# Side-chain changes in a minibinder against UPF0262 protein RHOS4_22360

The site on UPF0262 protein RHOS4_22360 poses a problem of mixed chemistry. Its helices expose acidic, basic and nonpolar side chains close together, so a binder must cover greasy patches without stranding charges away from water. The starting design is a helical minibinder of 74 residues. All structures and binding effects described here, however plausible, are computed rather than measured.

Target sequence: MNRICHIEIDQTSPIPPTAEIEQERQVAIFDLLEENSFALPAREGRAPAEGPFRLTLAIREGRLVFDIRSEEEETVGEFHLSLGPFRQVVKDYFQICESYFEAVKRLPPSQIEAIDMARRGIHNEGARVLKERLEGKAEVDIDTARRLFTLICVLHWG

Starting binder sequence: SPEITPAVRAFIERAARRLVDAFLARLRREGREVSEASDEEIREFVLDHLDPNVSAPRLKNLLIRVVRELLAEQ

Predicted structure:
Amino acid sequence: MNRICHIEIDQTSPIPPTAEIEQERQVAIFDLLEENSFALPAREGRAPAEGPFRLTLAIREGRLVFDIRSEEEETVGEFHLSLGPFRQVVKDYFQICESYFEAVKRLPPSQIEAIDMARRGIHNEGARVLKERLEGKAEVDIDTARRLFTLICVLHWG
Amino acid sequence: SPEITPAVRAFIERAARRLVDAFLARLRREGREVSEASDEEIREFVLDHLDPNVSAPRLKNLLIRVVRELLAEQ
């Protein structure tokens, strides 16, 4: 019920992602849509809007926009997050992705495993940052936040 | 229900090949042959070494299946 049933990434960036980043984007979309939790808070004594929701993520005027609509595409809500809290973890995400894609070409499996653990750490940190910024605006579980964080990373560049 | 696109499949195949290489390296260190590894052992190995982008049950199951298929080709 309270879940995202459709997601769009409204990119204005002219630079397409690498094939590897595109693959991560599509896996994140798949994971998100297969299983997620996304609920809106009650407002001014009203019951919270009920899902499922259609979500559009975009960057507009330097802010991260969550545009939330019903299955019938009627506006349900919209909120904005500042990008500042995400800057370092997004940078870390792309740095570790680049390291990973180079490492799998040349390094032994044990060293790739260490990079995978670092990748998990960055995804977990991104999820925690996102959940914190969503407080009071949307309720998500940690796995949903993790997938949304990946999509925010893809949206931002580059 | 979302579709498994070519990009998702490519991701899973790349992740599976990495897991196969890691699992074969473990077997070599243990002095074991691929034929000595049960399906349960393979499943546990995959689940213990999941890519951070793989969490949905359908993706986990696909990954396990592809790993098993690649190991069967050994």

Residues belong to the binder unless marked as the target's.

## 1. Ala22→Arg and Asn53→His

Ala22, in helix 1, grazes target Pro109, while loop residue Asn53 hydrogen-bonds to target Glu24. The pair of changes is predicted to outperform the starting design, and the variant becomes the running best.

Arg22 lies against target Pro109 and forms salt bridges with target Glu113 and Asp116. His53 trades the old bond for one to target Tyr93 and touches target Thr150. Charge pairing plausibly helps, although neither change is isolated.

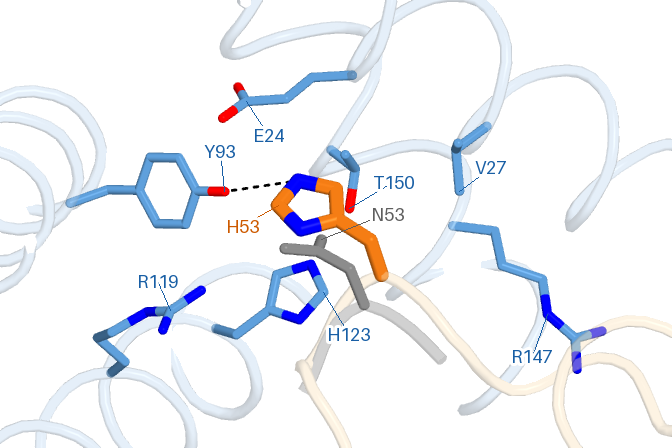
Asn53→His near target Glu24, Tyr93 and Thr150, with the old side chain gray, the new one orange and target residues blue. Dashes in these pictures mark polar contacts in a single prediction; only those that persist from model to model count as bonds in the text.

## 2. Arg14→Ala and Asp21→Glu

In helix 1, Arg14 hydrogen-bonds to target Gln23 and Asp21 just reaches target Pro109. The variant and the running best are predicted to bind about equally, so neither change is kept.

Neither new residue holds a steady contact. Elsewhere, Ala10 meets target Gln23 and His53 meets target Glu24 and His123, perhaps offsetting the lost bond.

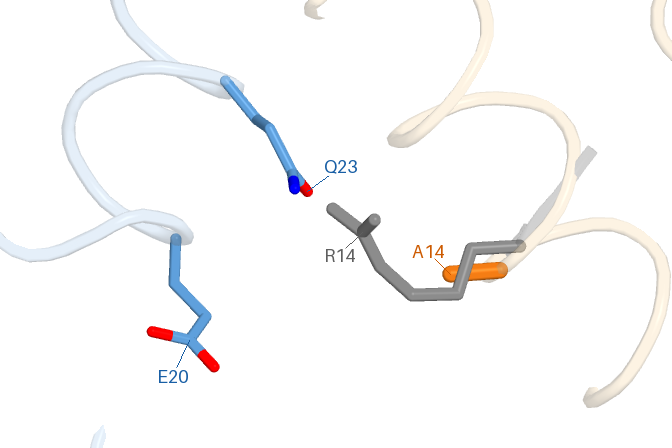
Arg14→Ala beside target Glu20 and Gln23.

## 3. Thr5→Trp and Arg14→Leu

Thr5, in the N-terminal loop, hydrogen-bonds to target Gln26, as Arg14 does to target Gln23. Modelling suggests that these changes greatly hinder recognition of the target, and both are dropped.

No reliable bound arrangement emerges. Two polar partners give way to hydrophobic ones, and the bulky indole may not fit, but either change could be responsible.

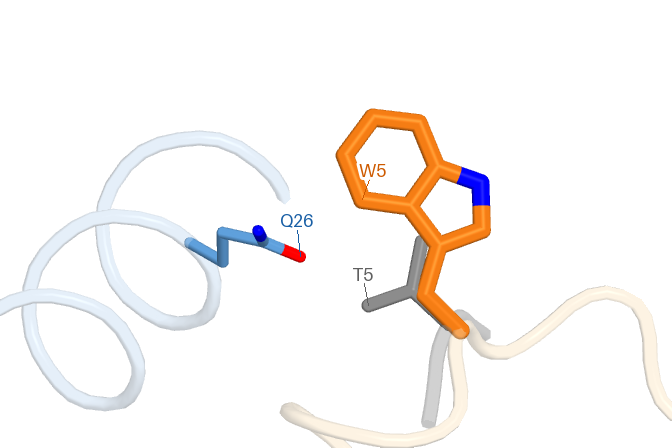
Thr5→Trp near target Gln26, with the variant laid onto the earlier design's pose.

## 4. Val54→Ile

Loop residue Val54 makes only marginal contact with target Asp31. Computed binding is essentially unaltered, and valine stays.

Ile54 remains equally peripheral, so its extra carbon probably buries little surface. Gains elsewhere, including a backbone hydrogen bond from Leu50 to target Arg120, bring no net advantage.

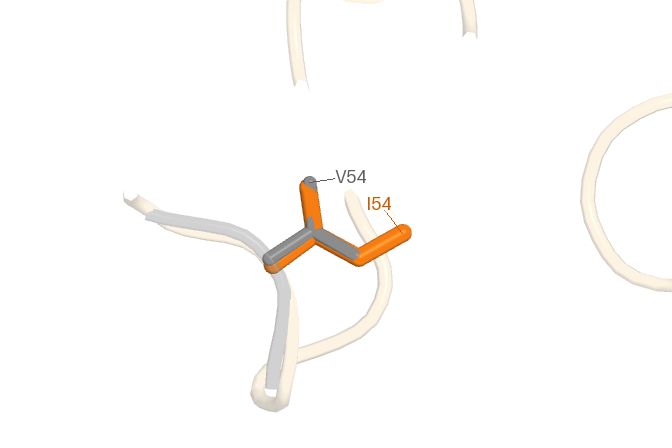
Val54→Ile, with no target residue close enough to be drawn.

## 5. Arg18→Val and Arg22→Leu

In helix 1, Arg18 rests on target Tyr100, while Arg22 touches target Pro109 and pairs with target Glu113 and Asp116. In a word, the prediction is neutral, and both arginines stay.

Val18 contacts target Val104, and Leu22 contacts target Pro109, Ile112 and Glu113. Nonpolar packing apparently can compensate for the lost salt bridges on this mixed patch.

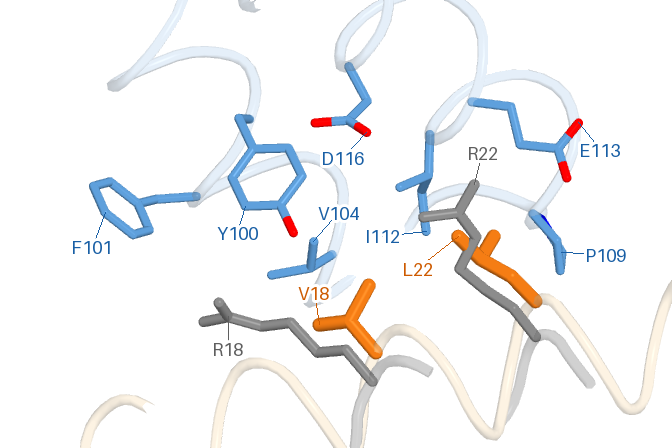
Arg18→Val and Arg22→Leu among target Tyr100, Val104, Pro109, Ile112, Glu113 and Asp116.

## 6. Pro52→Gln and Ser55→Asn

In the loop before helix 3, Pro52 nestles against target Arg119, Arg120 and His123, and Ser55 hydrogen-bonds to target Asp31 and Arg147. Predicted affinity turns out far lower, and the pair is discarded.

The variant cannot be placed with confidence. Proline's rigid ring and serine's short reach may both help seat this loop, but their roles are not separated.

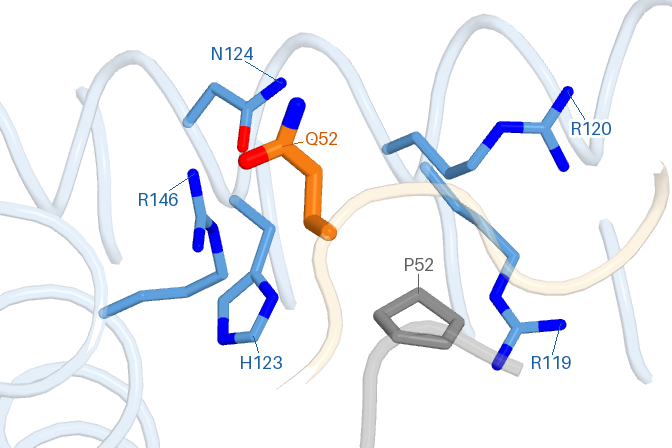
Pro52→Gln near target Arg119, Arg120 and His123, with the variant laid onto the earlier design's pose.

## 7. Arg18→Leu and Leu50→Phe

Arg18 contacts target Tyr100, and loop residue Leu50 brushes target Arg120. This pair is predicted to underperform the running best by a wide margin and is not kept.

The binder adopts a different pose, with Leu18 on target Asp92, Ile96 and Ile122, and Phe50 on target Met117 and Ala118. The added hydrophobic surface may favor another, poorer fit.

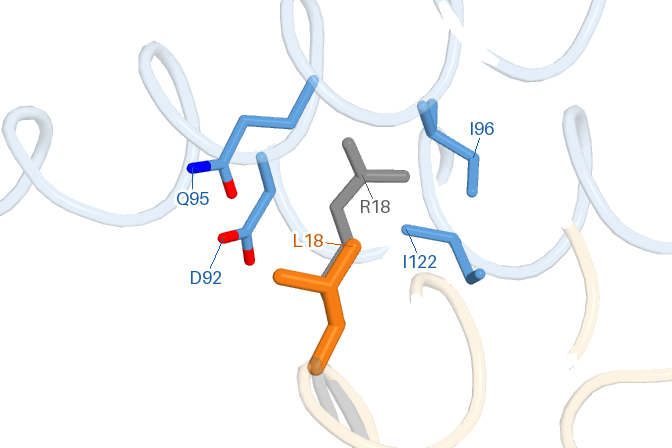
Arg18→Leu near target Asp92, Ile96 and Ile122, with the old binder laid onto the new pose.

## 8. Asp21→Ile

Asp21 sits at the edge of target Pro109. The variant is predicted to bind tighter than the running best and replaces it.

Ile21 covers target Pro109 and Ile112, a nonpolar patch that likely suits a branched hydrocarbon better than a carboxylate. Consistent with this, glutamate finds no steady contact in round 2. Nearby, Arg18 gains a hydrogen bond to the backbone of target Tyr100, and Arg22 leaves target Pro109.

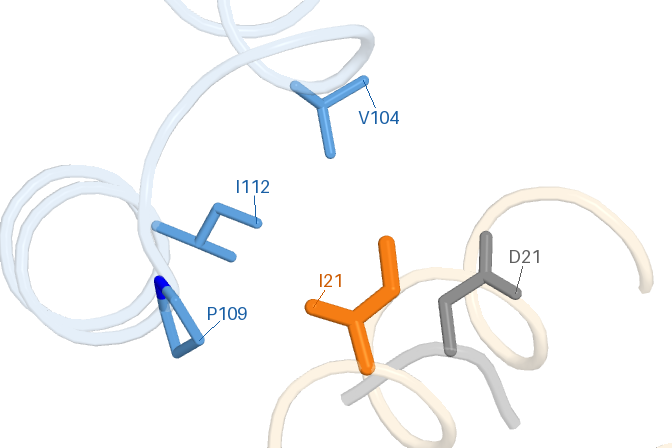
Asp21→Ile beside target Val104, Pro109 and Ile112.

## 9. Val54→Ile

With Ile21 in place, Val54 still only skims target Asp31. Modelling suggests that the change now hinders recognition, so valine is retained.

Ile54 grazes target Asp31 and Arg147, while Arg18 bonds to the side chain of target Tyr100 instead of its backbone. These contacts do not clearly explain the difference from round 4.

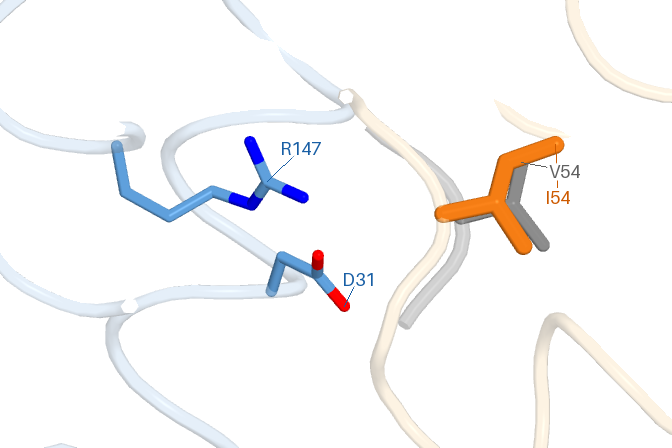
Val54→Ile near target Asp31 and Arg147.

## 10. Glu3→Lys and Ile4→His

In the N-terminal loop, Glu3 scarcely reaches target Phe30, whereas Ile4 lies against it. Computed binding is severely impaired, and both changes are dropped.

The new residues keep similar contacts, but Pro2 loses target Glu34 and Thr5 loses its bond to target Gln26. Arg18 also loses its bond to the target backbone. The charge reversal, the more polar histidine, or both may unsettle the loop.

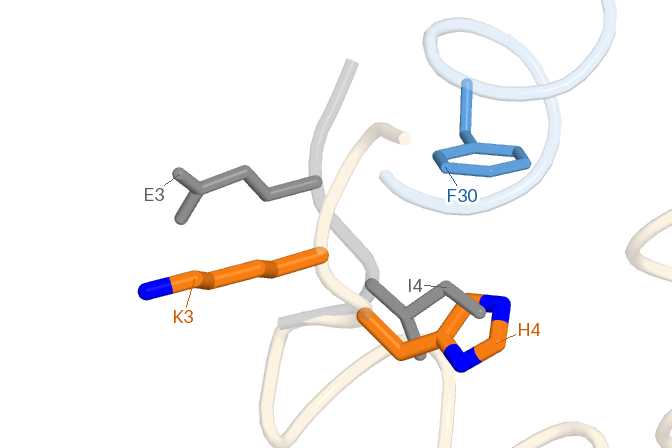
Glu3→Lys and Ile4→His beside target Phe30.

## 11. His53→Pro

His53 touches target Val27, His123 and Thr150 and hydrogen-bonds to target Arg119. The expected effect is best summed up as neutral, and histidine stays.

Pro53 keeps only the contact with target Val27, which suggests that histidine's other interactions add little net benefit.

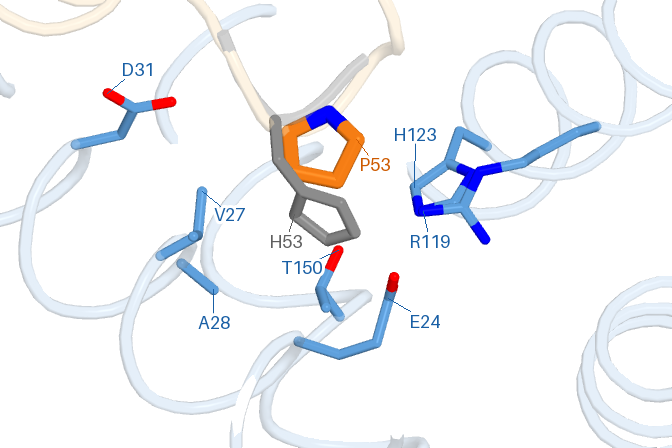
His53→Pro among target Val27, Arg119, His123 and Thr150.

## 12. Ala56→Ser

Loop residue Ala56 bonds through its backbone to target Asp31 and touches target Glu34. Predicted affinity comes out about unchanged, so alanine remains.

Ser56 preserves both contacts and adds a side-chain hydrogen bond to target Asp31. That bond may merely repay the cost of removing water from the hydroxyl.

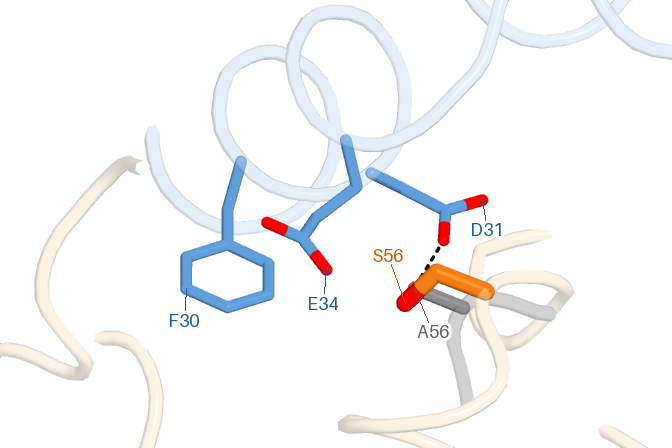
Ala56→Ser beside target Phe30, Asp31 and Glu34.

## 13. Ala56→Leu

Ala56 again starts with its backbone bond to target Asp31 and its contact with target Glu34. The variant is predicted to fall far short of the running best and is discarded.

Leu56 reaches target Glu34 and Glu35, but positions 55 and 56 both lose their backbone bonds to target Asp31. Since serine is tolerated, bulk is the likely problem.

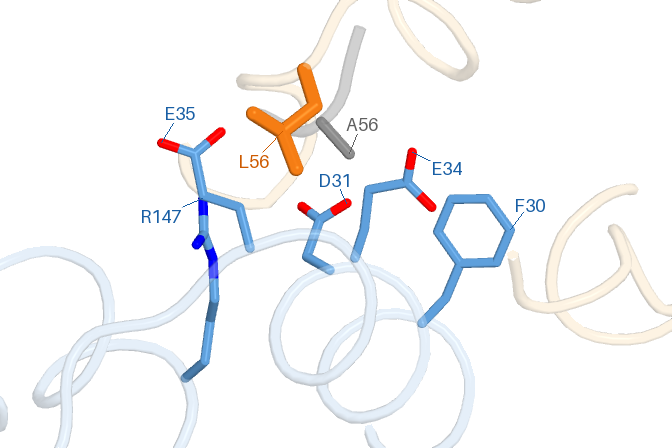
Ala56→Leu near target Asp31, Glu34 and Glu35.

## 14. Leu59→Lys

Leu59, in helix 3, lies against target Phe30 and Asp31. The variant is expected to bind far more weakly than the running best, and leucine stays.

No dependable pose is found. Despite the nearby acid, lysine probably brings a charge to a place where the target's aromatic ring favors nonpolar cover.

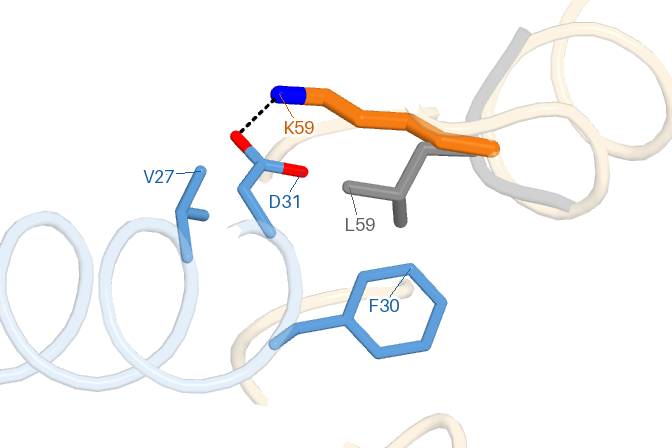
Leu59→Lys with target Val27, Phe30 and Asp31.

## 15. Pro2→Arg and His53→Asn

Loop residue Pro2 touches target Phe30 and Glu34, while His53 contacts target Val27, Arg119, His123 and Thr150. Modelling suggests that the pair enhances recognition, and the variant becomes the running best.

Arg2 lies along target Phe30 and Leu33 and forms a salt bridge with target Glu34. The restored Asn53 touches target Val27 and hydrogen-bonds to target Thr150. Arginine's hydrocarbon stem and charged tip seem well matched to their surroundings, though either change may supply the gain.

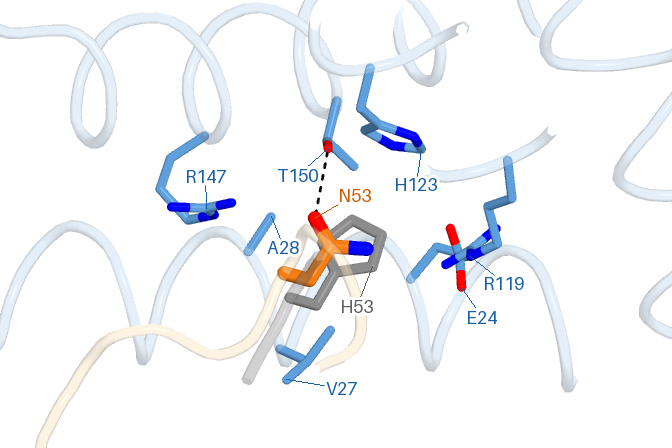
His53→Asn among target Val27, Arg119, His123 and Thr150.

## 16. Ala10→Met and Arg14→Met

In helix 1, Ala10 touches target Gln23, while Arg14 hydrogen-bonds to that residue and leans on target Phe101. Computed binding is impaired, and neither change is kept.

Met10 still meets target Gln23, but Met14 only grazes target Val104, and Arg18 loses its salt bridge to target Asp116. Lost polar contacts may contribute, although round 2 suggests that Arg14 is not always needed.

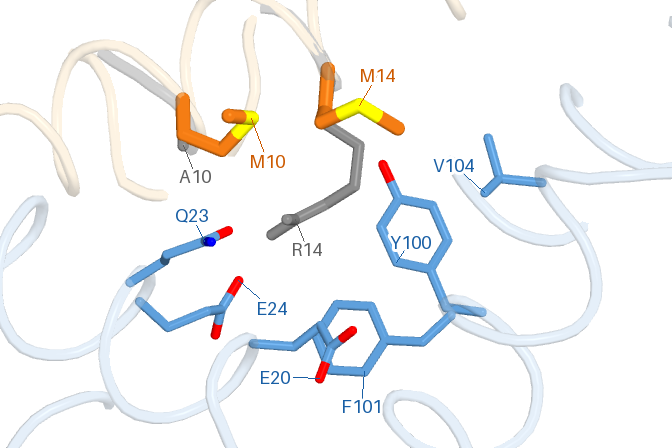
Ala10→Met and Arg14→Met near target Gln23, Phe101 and Val104.

## 17. Arg22→Ala and Asn53→Pro

Arg22 touches target Ile112 and Glu113 and pairs with target Asp116, while Asn53 touches target Val27 and bonds to target Thr150. In short, the prediction is much worse, and the running best stands.

Ala22 retains only target Glu113. Pro53 keeps target Val27 and swaps the old hydrogen bond for a backbone one to target Arg147. Proline is tolerated in round 11, so shortening residue 22 is the likelier cause, though it is not isolated.

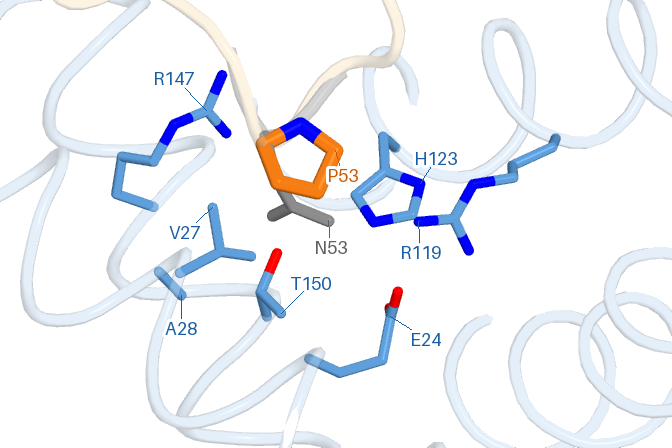
Asn53→Pro near target Val27, Arg147 and Thr150.

## 18. Arg22→Tyr and Asp48→Glu

Arg22 spans target Ile112, Glu113 and Asp116, while Asp48, in helix 2, lightly contacts target Arg120. Predicted affinity turns out lower, and both changes are dropped.

Tyr22 keeps the packing but replaces the salt bridge to target Asp116 with a hydrogen bond, and Glu48 stays peripheral. Thr5 and Ala7 also lose their target contacts, so a shift of helix 1 may contribute.

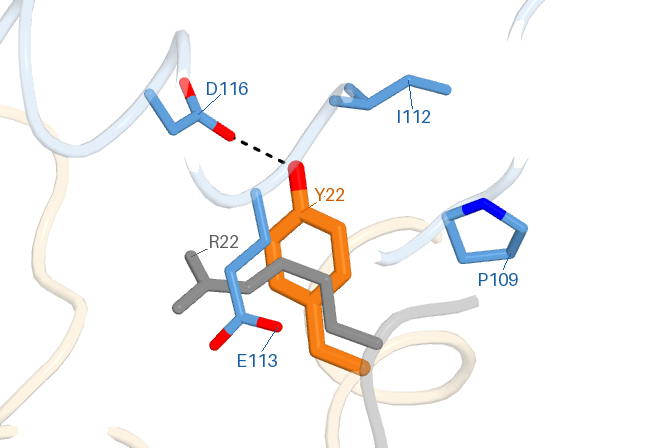
Arg22→Tyr beside target Pro109, Ile112, Glu113 and Asp116.

## 19. Ala56→Leu

Ala56 now touches target Asp31 and Glu34, with its backbone still bonded to the former. The variant is predicted to underperform the running best heavily and is not kept.

Leu56 adds contact with target Phe30 but again forfeits the backbone bond. As in round 13, extra packing apparently cannot make up for a crowded loop.

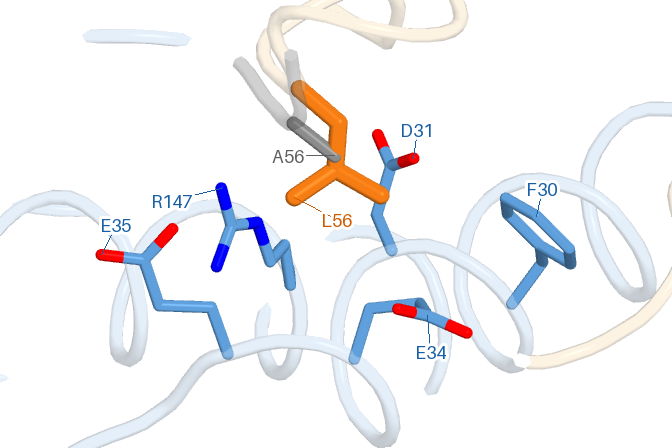
Ala56→Leu near target Phe30, Asp31 and Glu34.

## Final design and what the target favors

The best design overall comes from round 15. It differs from the start by Pro2→Arg, Asp21→Ile and Ala22→Arg, and is predicted to bind far better, through a confidently modelled interface.

Final binder sequence: SREITPAVRAFIERAARRLVIRFLARLRREGREVSEASDEEIREFVLDHLDPNVSAPRLKNLLIRVVRELLAEQ

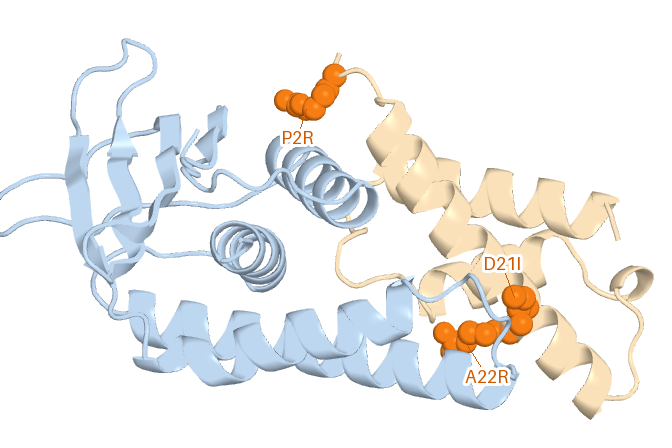
The final complex, with the target pale blue, the binder pale orange and the side chains that differ from the start as orange spheres.

Along helix 1, the predictions favor a branched nonpolar residue at position 21, against target Pro109 and Ile112. Arginines at 18 and 22 pair with target Asp116, although valine and leucine together do about as well in an earlier design. Ala7, Val8, Phe11 and Arg14 line the target helix bearing Gln23 and Val27.

Around target Phe30, the favored design has nonpolar Ile4 and Leu59, a small hydrogen-bonding Thr5 for target Gln26, and Arg2 and Arg58 paired with target Glu34. In the loop before helix 3, it has acidic Asp51 opposite target Arg119, a rigid Pro52, and small residues at 55 and 56 whose backbones reach target Asp31. Position 53 appears more permissive.

The predictions most clearly disfavor bulk at position 56 and lysine at 59. Paired changes also caution against disturbing positions 3 to 5, replacing Pro52 and Ser55 together, combining Leu18 with Phe50, or shortening residue 22 to alanine.